# Reading a minibinder interface on a RelE/ParE toxin

A glutamate on one loop of the target meets both helices of the starting binder, amid a mix of charged and hydrophobic side chains. The target is a type II toxin-antitoxin system RelE/ParE family toxin from Pseudomonadota, and the binder is a 63-residue miniprotein.

Target sequence: MIRSFGDAWTKRLFDDEVVKRFQGIARPAKRKLEGLNAAHRLNDLAVPPSNRLERLQGRLKDFHSIRVNGQWRIIFRWIEGEPHEVQLLDHHR

Starting binder: QPVRVPTPTSPDEYLRIIRRLYRELVEARRSGASPEVIRRIRAQIEELRRRFGPKYLREAFNQ

Here is the predicted structure of the unmutated complex.
Amino acid sequence: MIRSFGDAWTKRLFDDEVVKRFQGIARPAKRKLEGLNAAHRLNDLAVPPSNRLERLQGRLKDFHSIRVNGQWRIIFRWIEGEPHEVQLLDHHR
Amino acid sequence: QPVRVPTPTSPDEYLRIIRRLYRELVEARRSGASPEVIRRIRAQIEELRRRFGPKYLREAFNQ
Repeated sequence: MIRSFGDAWTKRLFDDEVVKRFQGIARPAKRKLEGLNAAHRLNDLAVPPSNRLERLQGRLKDFHSIRVNGQWRIIFRWIEGEPHEVQLLDHHR
Repeated sequence: QPVRVPTPTSPDEYLRIIRRLYRELVEARRSGASPEVIRRIRAQIEELRRRFGPKYLREAFNQ
């Protein structure tokens, strides 16, 4: 079960509010957040393979990520079997 | 009531502080600390994340 969000916008999206900045990806992002909320083990998130579950490196080494699409990611900490600090982010170069 | 938290001045400082707090939370739970102690550490994490997390996580992610 998701224990906390990294920003208010991701929380509002999860609560089925309309969030302007997520226009265009709200449905697929919500579906991924539901999967994250339902996961019992980190490896549950390796399915579907399109999640491309990975542990981040460097300064974000405590985080994992799953993909919503080629541009958007959900990052989160996995602490005591639960996701924390969940945040939907667009990837910039 | 606002919980006192350090004010980070960079993404790295935010990440260092919040990582320490999460470690303290896990240790407190494993050691059977009182509910009051657990709530206090959680409140510190939540206040720090609420105030600084959105900016610093985005900044760190997009580097």

All structures and binding verdicts here are computed predictions, not measurements. Substituted residues belong to the binder, and the partners they touch belong to the target.

## The end of helix 2

Candidate 1 is F61W. Phe61 rests against Leu60, Arg73, Ile75, Leu89 and His91. Is it predicted to improve on the starting design?

Result: Yes, greatly, and it becomes the running best. Trp61 keeps those partners and hydrogen-bonds to the Asp90 backbone. The indole probably suits this patch because it offers both a broad hydrophobic face and an NH donor, which phenylalanine lacks.

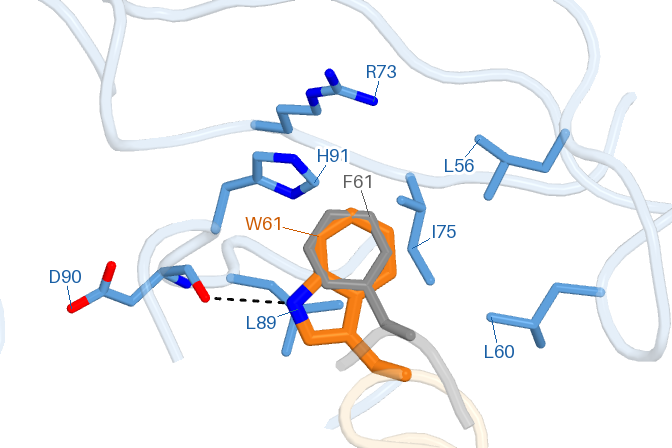
F61W among target Leu60, Ile75, Leu89 and Asp90, with the old side chain gray, the new one orange and target residues blue. Only one of the repeated predictions is pictured each time, with dashes for its possible hydrogen bonds; a bond that most other predictions lack is treated as absent in the text.

## Helix 2 beside target Gly6

Candidate 2 is G53S. Gly53 only grazes Gly6. True or false: relative to the running best, this is predicted to favor binding.

Result: False; predicted binding is about the same, and Gly53 stays. Ser53 hydrogen-bonds to Glu85 and the Gly6 backbone, but the new bonds bring no clear gain.

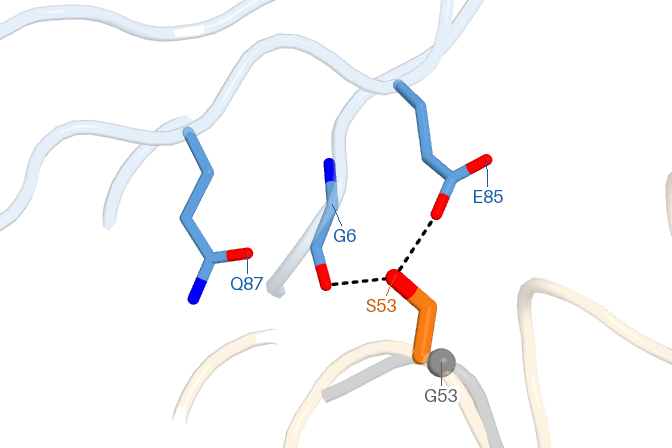
G53S beside target Gly6, Glu85 and Gln87.

Candidate 3 is R42E+R49I+P54G. Arg42 has no lasting partner, Arg49 touches Ser4 and Glu85 and hydrogen-bonds to the Phe5 backbone, and Pro54 lies against Asp7. Is predicted binding weaker or stronger?

Result: Stronger, and all three carry forward. Glu42 stays unengaged, Ile49 sits against Gly6 and Glu85, and the Gly54 backbone hydrogen-bonds to Gln87 and the Gly6 backbone. Replacing proline frees a backbone NH and may allow a closer approach, though no single substitution can be credited.

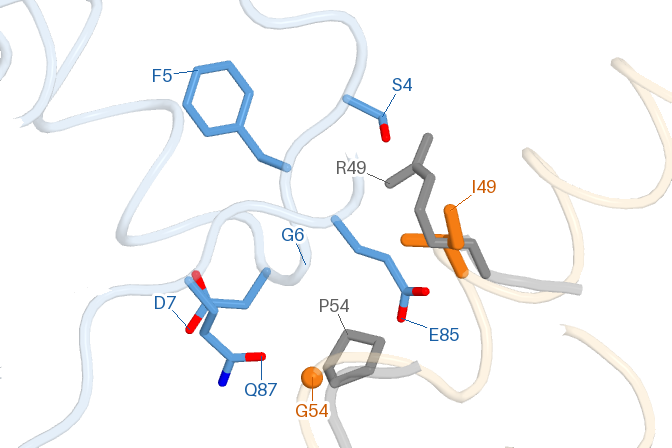
R49I+P54G near target Phe5, Gly6, Glu85 and Gln87.

Candidate 4 is G53S on this new background, where Gly53 brushes Gly6 and Gln87. True or false: it is predicted to bind less tightly than the running best.

Result: True, far less tightly. No reliable pose emerges, so contacts cannot explain the drop. The effect of serine here seems to depend on the surrounding sequence.

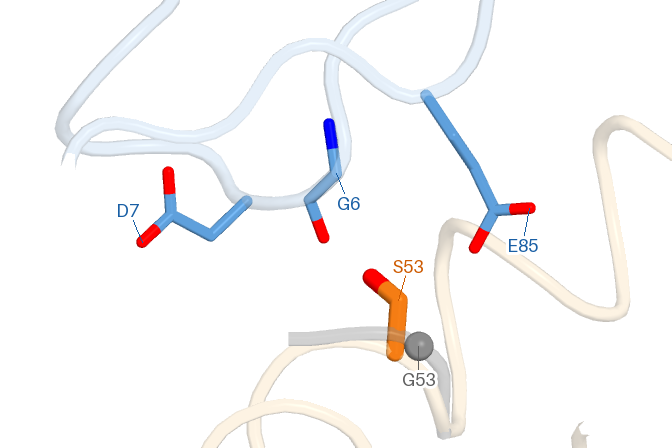
G53S overlaid on the earlier pose, near target Gly6, Asp7 and Glu85.

## Contacts along both helices

Candidate 5 is R29A. Arg29, on helix 1, forms a salt bridge with Glu80. Is this a predicted improvement on the running best?

Result: No, a large step backward, with no dependable placement on the target. Alanine has neither charge nor reach, so the missing salt bridge is the likely cause.

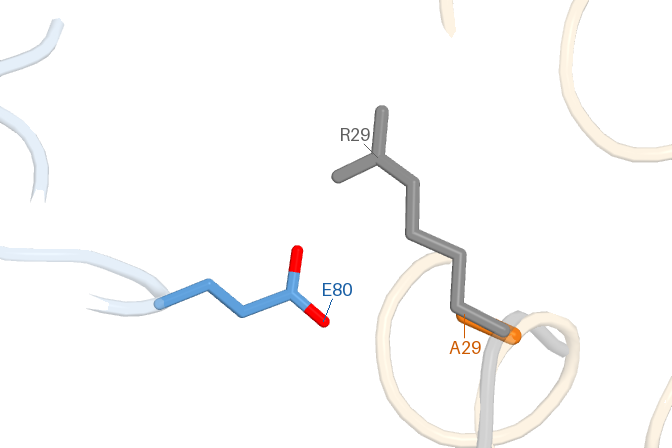
R29A overlaid on the earlier pose, opposite target Glu80.

Candidate 6 is I49A. Ile49, on helix 2, touches Gly6 and Glu85. True or false: this is expected to favor binding.

Result: False; it is predicted to disfavor binding strongly. Ala49 reaches Gly6 but not Glu85, and binder Gly54 loses its bond to Gln87. Despite new contacts from helix 1, a methyl group seems too small to seat this region.

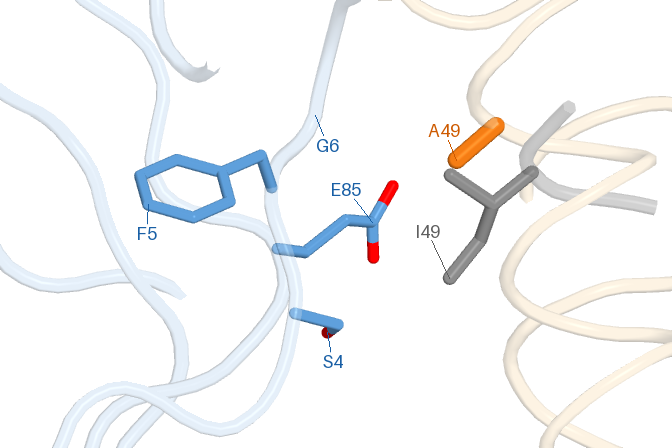
I49A near target Gly6 and Glu85.

Candidate 7 is R19H+R29P+R58Y. Arg19 pairs with Asp62 and Arg29 with Glu80. Arg58, on helix 2, pairs with Asp7, touches Trp9 and Leu89, and lies near the like-charged Arg21. Weaker or stronger in the model?

Result: Much weaker. His19 makes only a hydrogen bond to Asp62, Pro29 loses contact, and Tyr58 retains just Leu89, although binder Arg30 takes over Glu80. Lost charge pairs and a helix-straining proline may both contribute.

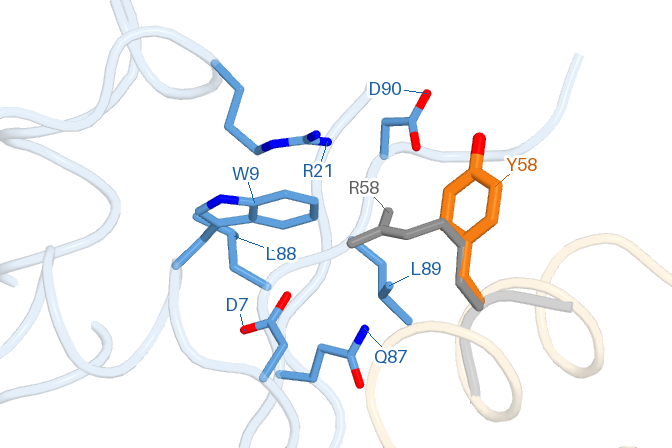
R58Y near target Asp7, Trp9, Arg21 and Leu89.

## The target loop around Arg59

Candidate 8 is D12E+L15Y+N62Y. On helix 1, Asp12 pairs with Arg59, and Leu15 leans on Arg59 and Leu60. Asn62, on helix 2, skims His92. True or false: predicted binding is less tight than for the running best.

Result: True, by a wide margin, and the pose is uncertain. Every side chain grows, so crowding is plausible, but the culprit is unknown.

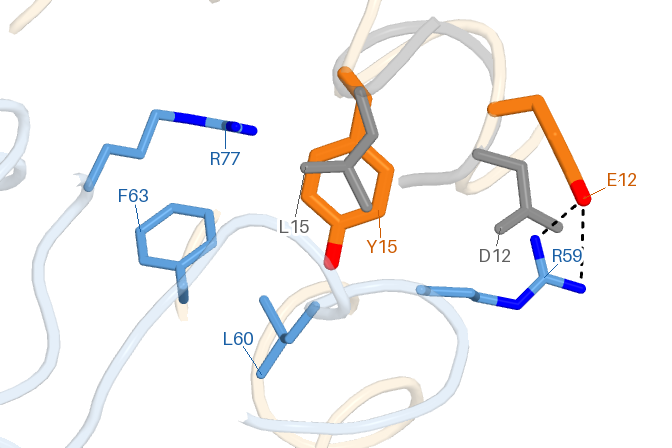
D12E+L15Y near target Arg59, Leu60 and Phe63.

Candidate 9 is R29E+R58E+A60L. Arg29 and Arg58 pair with Glu80 and Asp7, while Ala60 nestles against Arg59 and Leu60. Does the model expect an improvement?

Result: No, a large step backward. None of the new residues holds a contact, and binder Leu15 and Trp61 both lose Leu60. The glutamates may be repelled by the acidic partners, and leucine may not fit where alanine does.

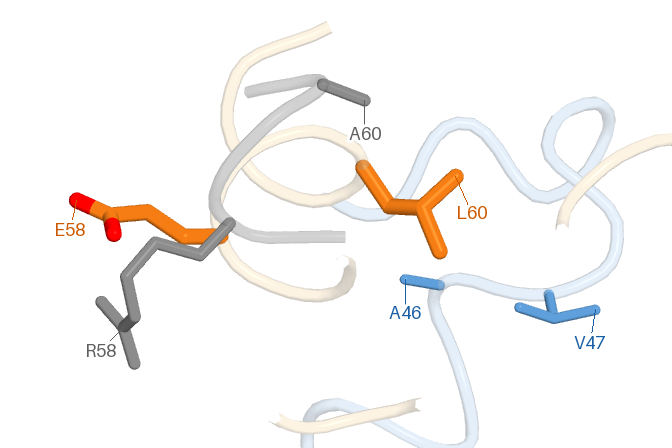
R58E+A60L, with the old binder overlaid on the new pose, near target Ala46 and Val47.

## Helix 1 and its partners in helix 2

Candidate 10 is I18V+Y22F+G54P. Ile18 lightly touches Arg77 and Glu85, Tyr22 lies on Arg77, Ile79 and His84, and the Gly54 backbone bonds to Gly6 and Gln87. True or false: this is predicted to favor binding.

Result: False; it strongly disfavors predicted binding, leaving no trustworthy pose. Proline cannot donate a backbone hydrogen bond, but the trimmed side chains on helix 1 could matter too.

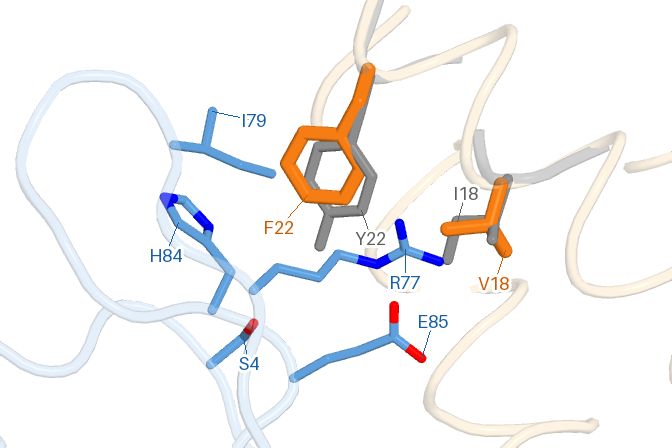
I18V+Y22F overlaid on the earlier pose, near target Arg77, Ile79 and His84.

Candidate 11 is D12N. Asp12 forms the salt bridge with Arg59. Is computed binding weaker or stronger?

Result: Much weaker. Asn12 scarcely reaches Arg59, and the binder shifts position. Asparagine is about the size of aspartate, which points to the negative charge as the important feature.

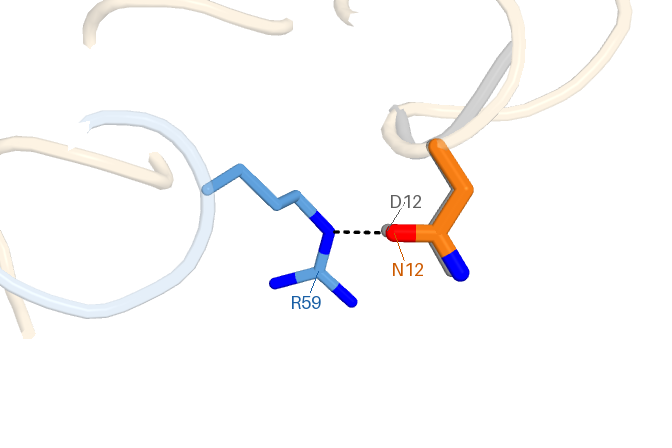
D12N near target Arg59, with the old binder overlaid on the new pose.

Candidate 12 is R23D. Arg23 has no consistent target partner. True or false: this variant is predicted to bind less tightly.

Result: False; predicted binding is roughly equal, and Arg23 stays. Asp23 is also unengaged, which probably explains why the charge reversal is tolerated.

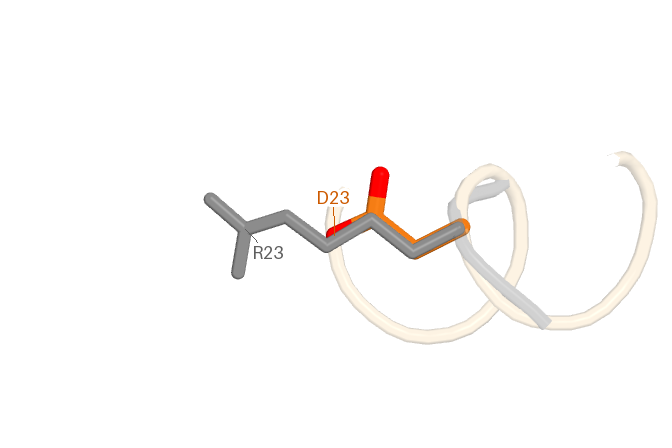
R23D, with no target residue near enough to draw.

Candidate 13 is D12N+I18V+Y22L. Asp12 pairs with Arg59, Ile18 brushes Arg77 and Glu85, and Tyr22 covers Arg77, Ile79 and His84. Is this a predicted improvement?

Result: No, a large step backward, without a credible pose. D12N is costly alone, so this says little about the other substitutions.

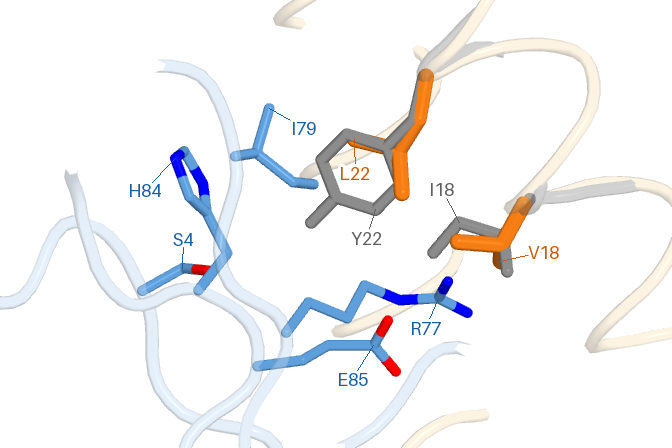
I18V+Y22L overlaid on the earlier pose, near target Arg77, Ile79 and Glu85.

Candidate 14 is D12N+Y14F+N62Q. Asp12 pairs with Arg59, Tyr14 hydrogen-bonds to Glu85, and Asn62 grazes His92. True or false: the model expects this to favor binding.

Result: False; predicted binding falls sharply and the placement is unreliable. Phe14 lacks a hydroxyl for Glu85, but D12N could account for the drop by itself.

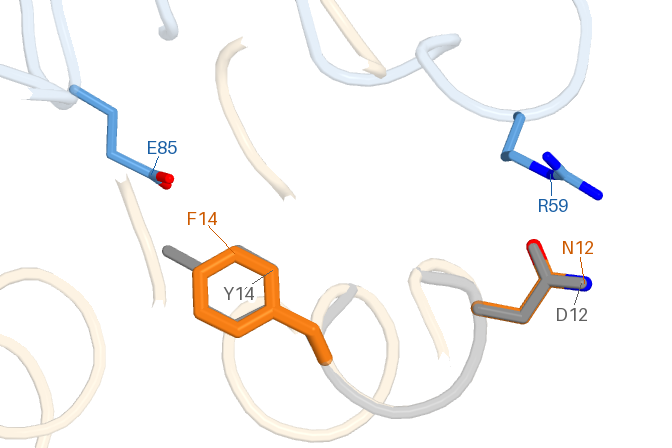
D12N+Y14F overlaid on the earlier pose, near target Arg59 and Glu85.

## Around target Glu85 and Gln87

Candidate 15 is L57F. Leu57, on helix 2, sits against Phe63 and Gln87. Is predicted binding weaker or stronger?

Result: Much weaker, and the model finds no convincing pose. The rigid ring is probably too bulky for the space that leucine fills.

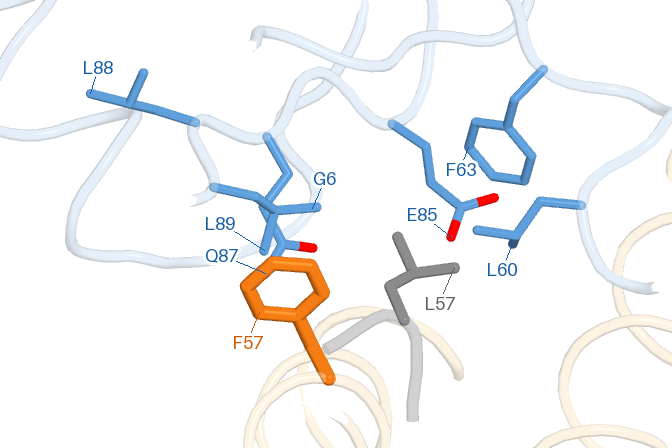
L57F overlaid on the earlier pose, near target Phe63, Glu85 and Gln87.

Candidate 16 is E46R+G53S+R58A. Glu46 has no lasting partner, and Gly53 brushes Gly6 and Gln87. Arg58 pairs with Asp7 and touches Trp9 and Leu89, close to Arg21. True or false: predicted binding is less tight than for the running best.

Result: False; it is predicted to be tighter, and all three carry forward. Arg46 stays unengaged, Ser53 hydrogen-bonds to Glu85 and the Gly6 backbone, and Ala58 just skims Gln87 and Leu89. Binder Leu57 gains Ile75, while Ile49 loses Gly6. G53S alone hurts on this background, so its companions matter. Removing Arg58 may ease repulsion from Arg21 and let the helix settle, but no candidate tests that separately.

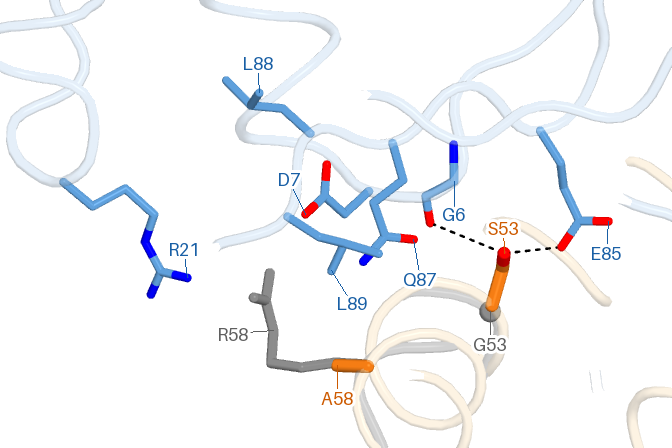
G53S+R58A near target Gly6, Asp7, Arg21 and Glu85.

Candidate 17 is P11Q+I18V+I49F. Pro11 grazes Arg59, Ile18 brushes Arg77 and Glu85, and Ile49 rests on Glu85. Is this predicted to improve on the running best?

Result: No, a large step backward, with the pose in doubt. Phe49 may crowd the Glu85 region. However, I18V appears only in combinations that fare badly, so it remains a suspect too.

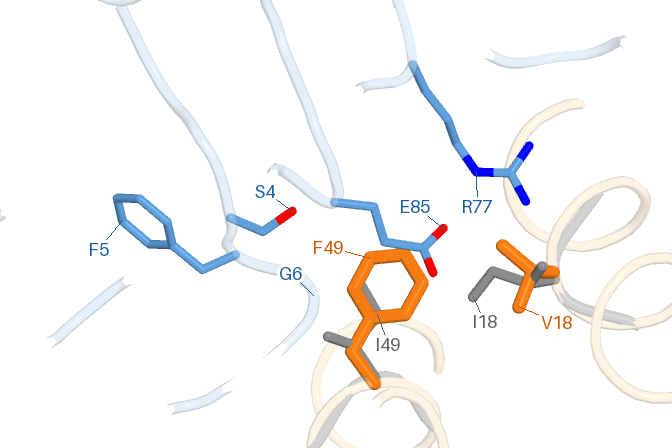
I18V+I49F overlaid on the earlier pose, near target Gly6, Arg77 and Glu85.

## The whole interface

The best design overall is candidate 16, carrying R42E+E46R+R49I+G53S+P54G+R58A+F61W. It is predicted to bind far better than the start, with a confidently modelled interface.

Final binder: QPVRVPTPTSPDEYLRIIRRLYRELVEARRSGASPEVIRRIEAQIRELIRRFSGKYLAEAWNQ

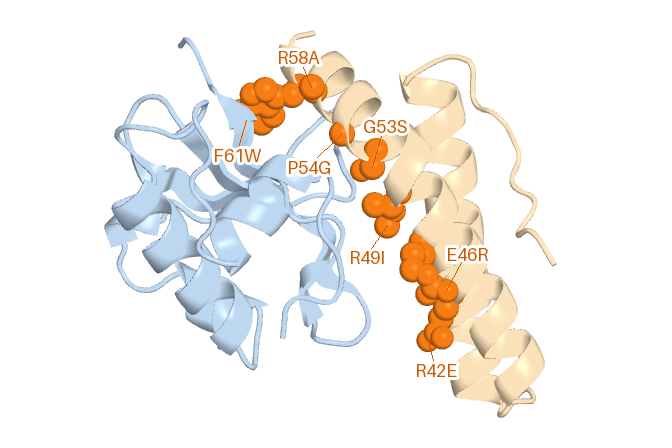
The final complex, with the target pale blue, the binder pale orange and side chains that differ from the start as orange spheres.

## What this target wants

On binder helix 1, the predictions favor a negative charge at position 12 for target Arg59 and a long positive side chain at 29 for target Glu80. Binder Tyr14, Leu15, Arg19 and Tyr22 also hold contacts throughout the successive best designs, though none is tested alone.

On helix 2, they favor tryptophan at 61, covering the patch around target Leu60, Ile75 and Leu89 while bonding to the Asp90 backbone. Medium-sized aliphatic side chains suit 49 and 57. Gly54 offers backbone hydrogen bonds, and Ala60 fits closely against the target's Arg59 loop. Ser53 is favored only in combination, here with Arg46 and Ala58.

The predictions argue against removing the charge at 12 or 29, shrinking 49 to alanine, or enlarging 57 to phenylalanine.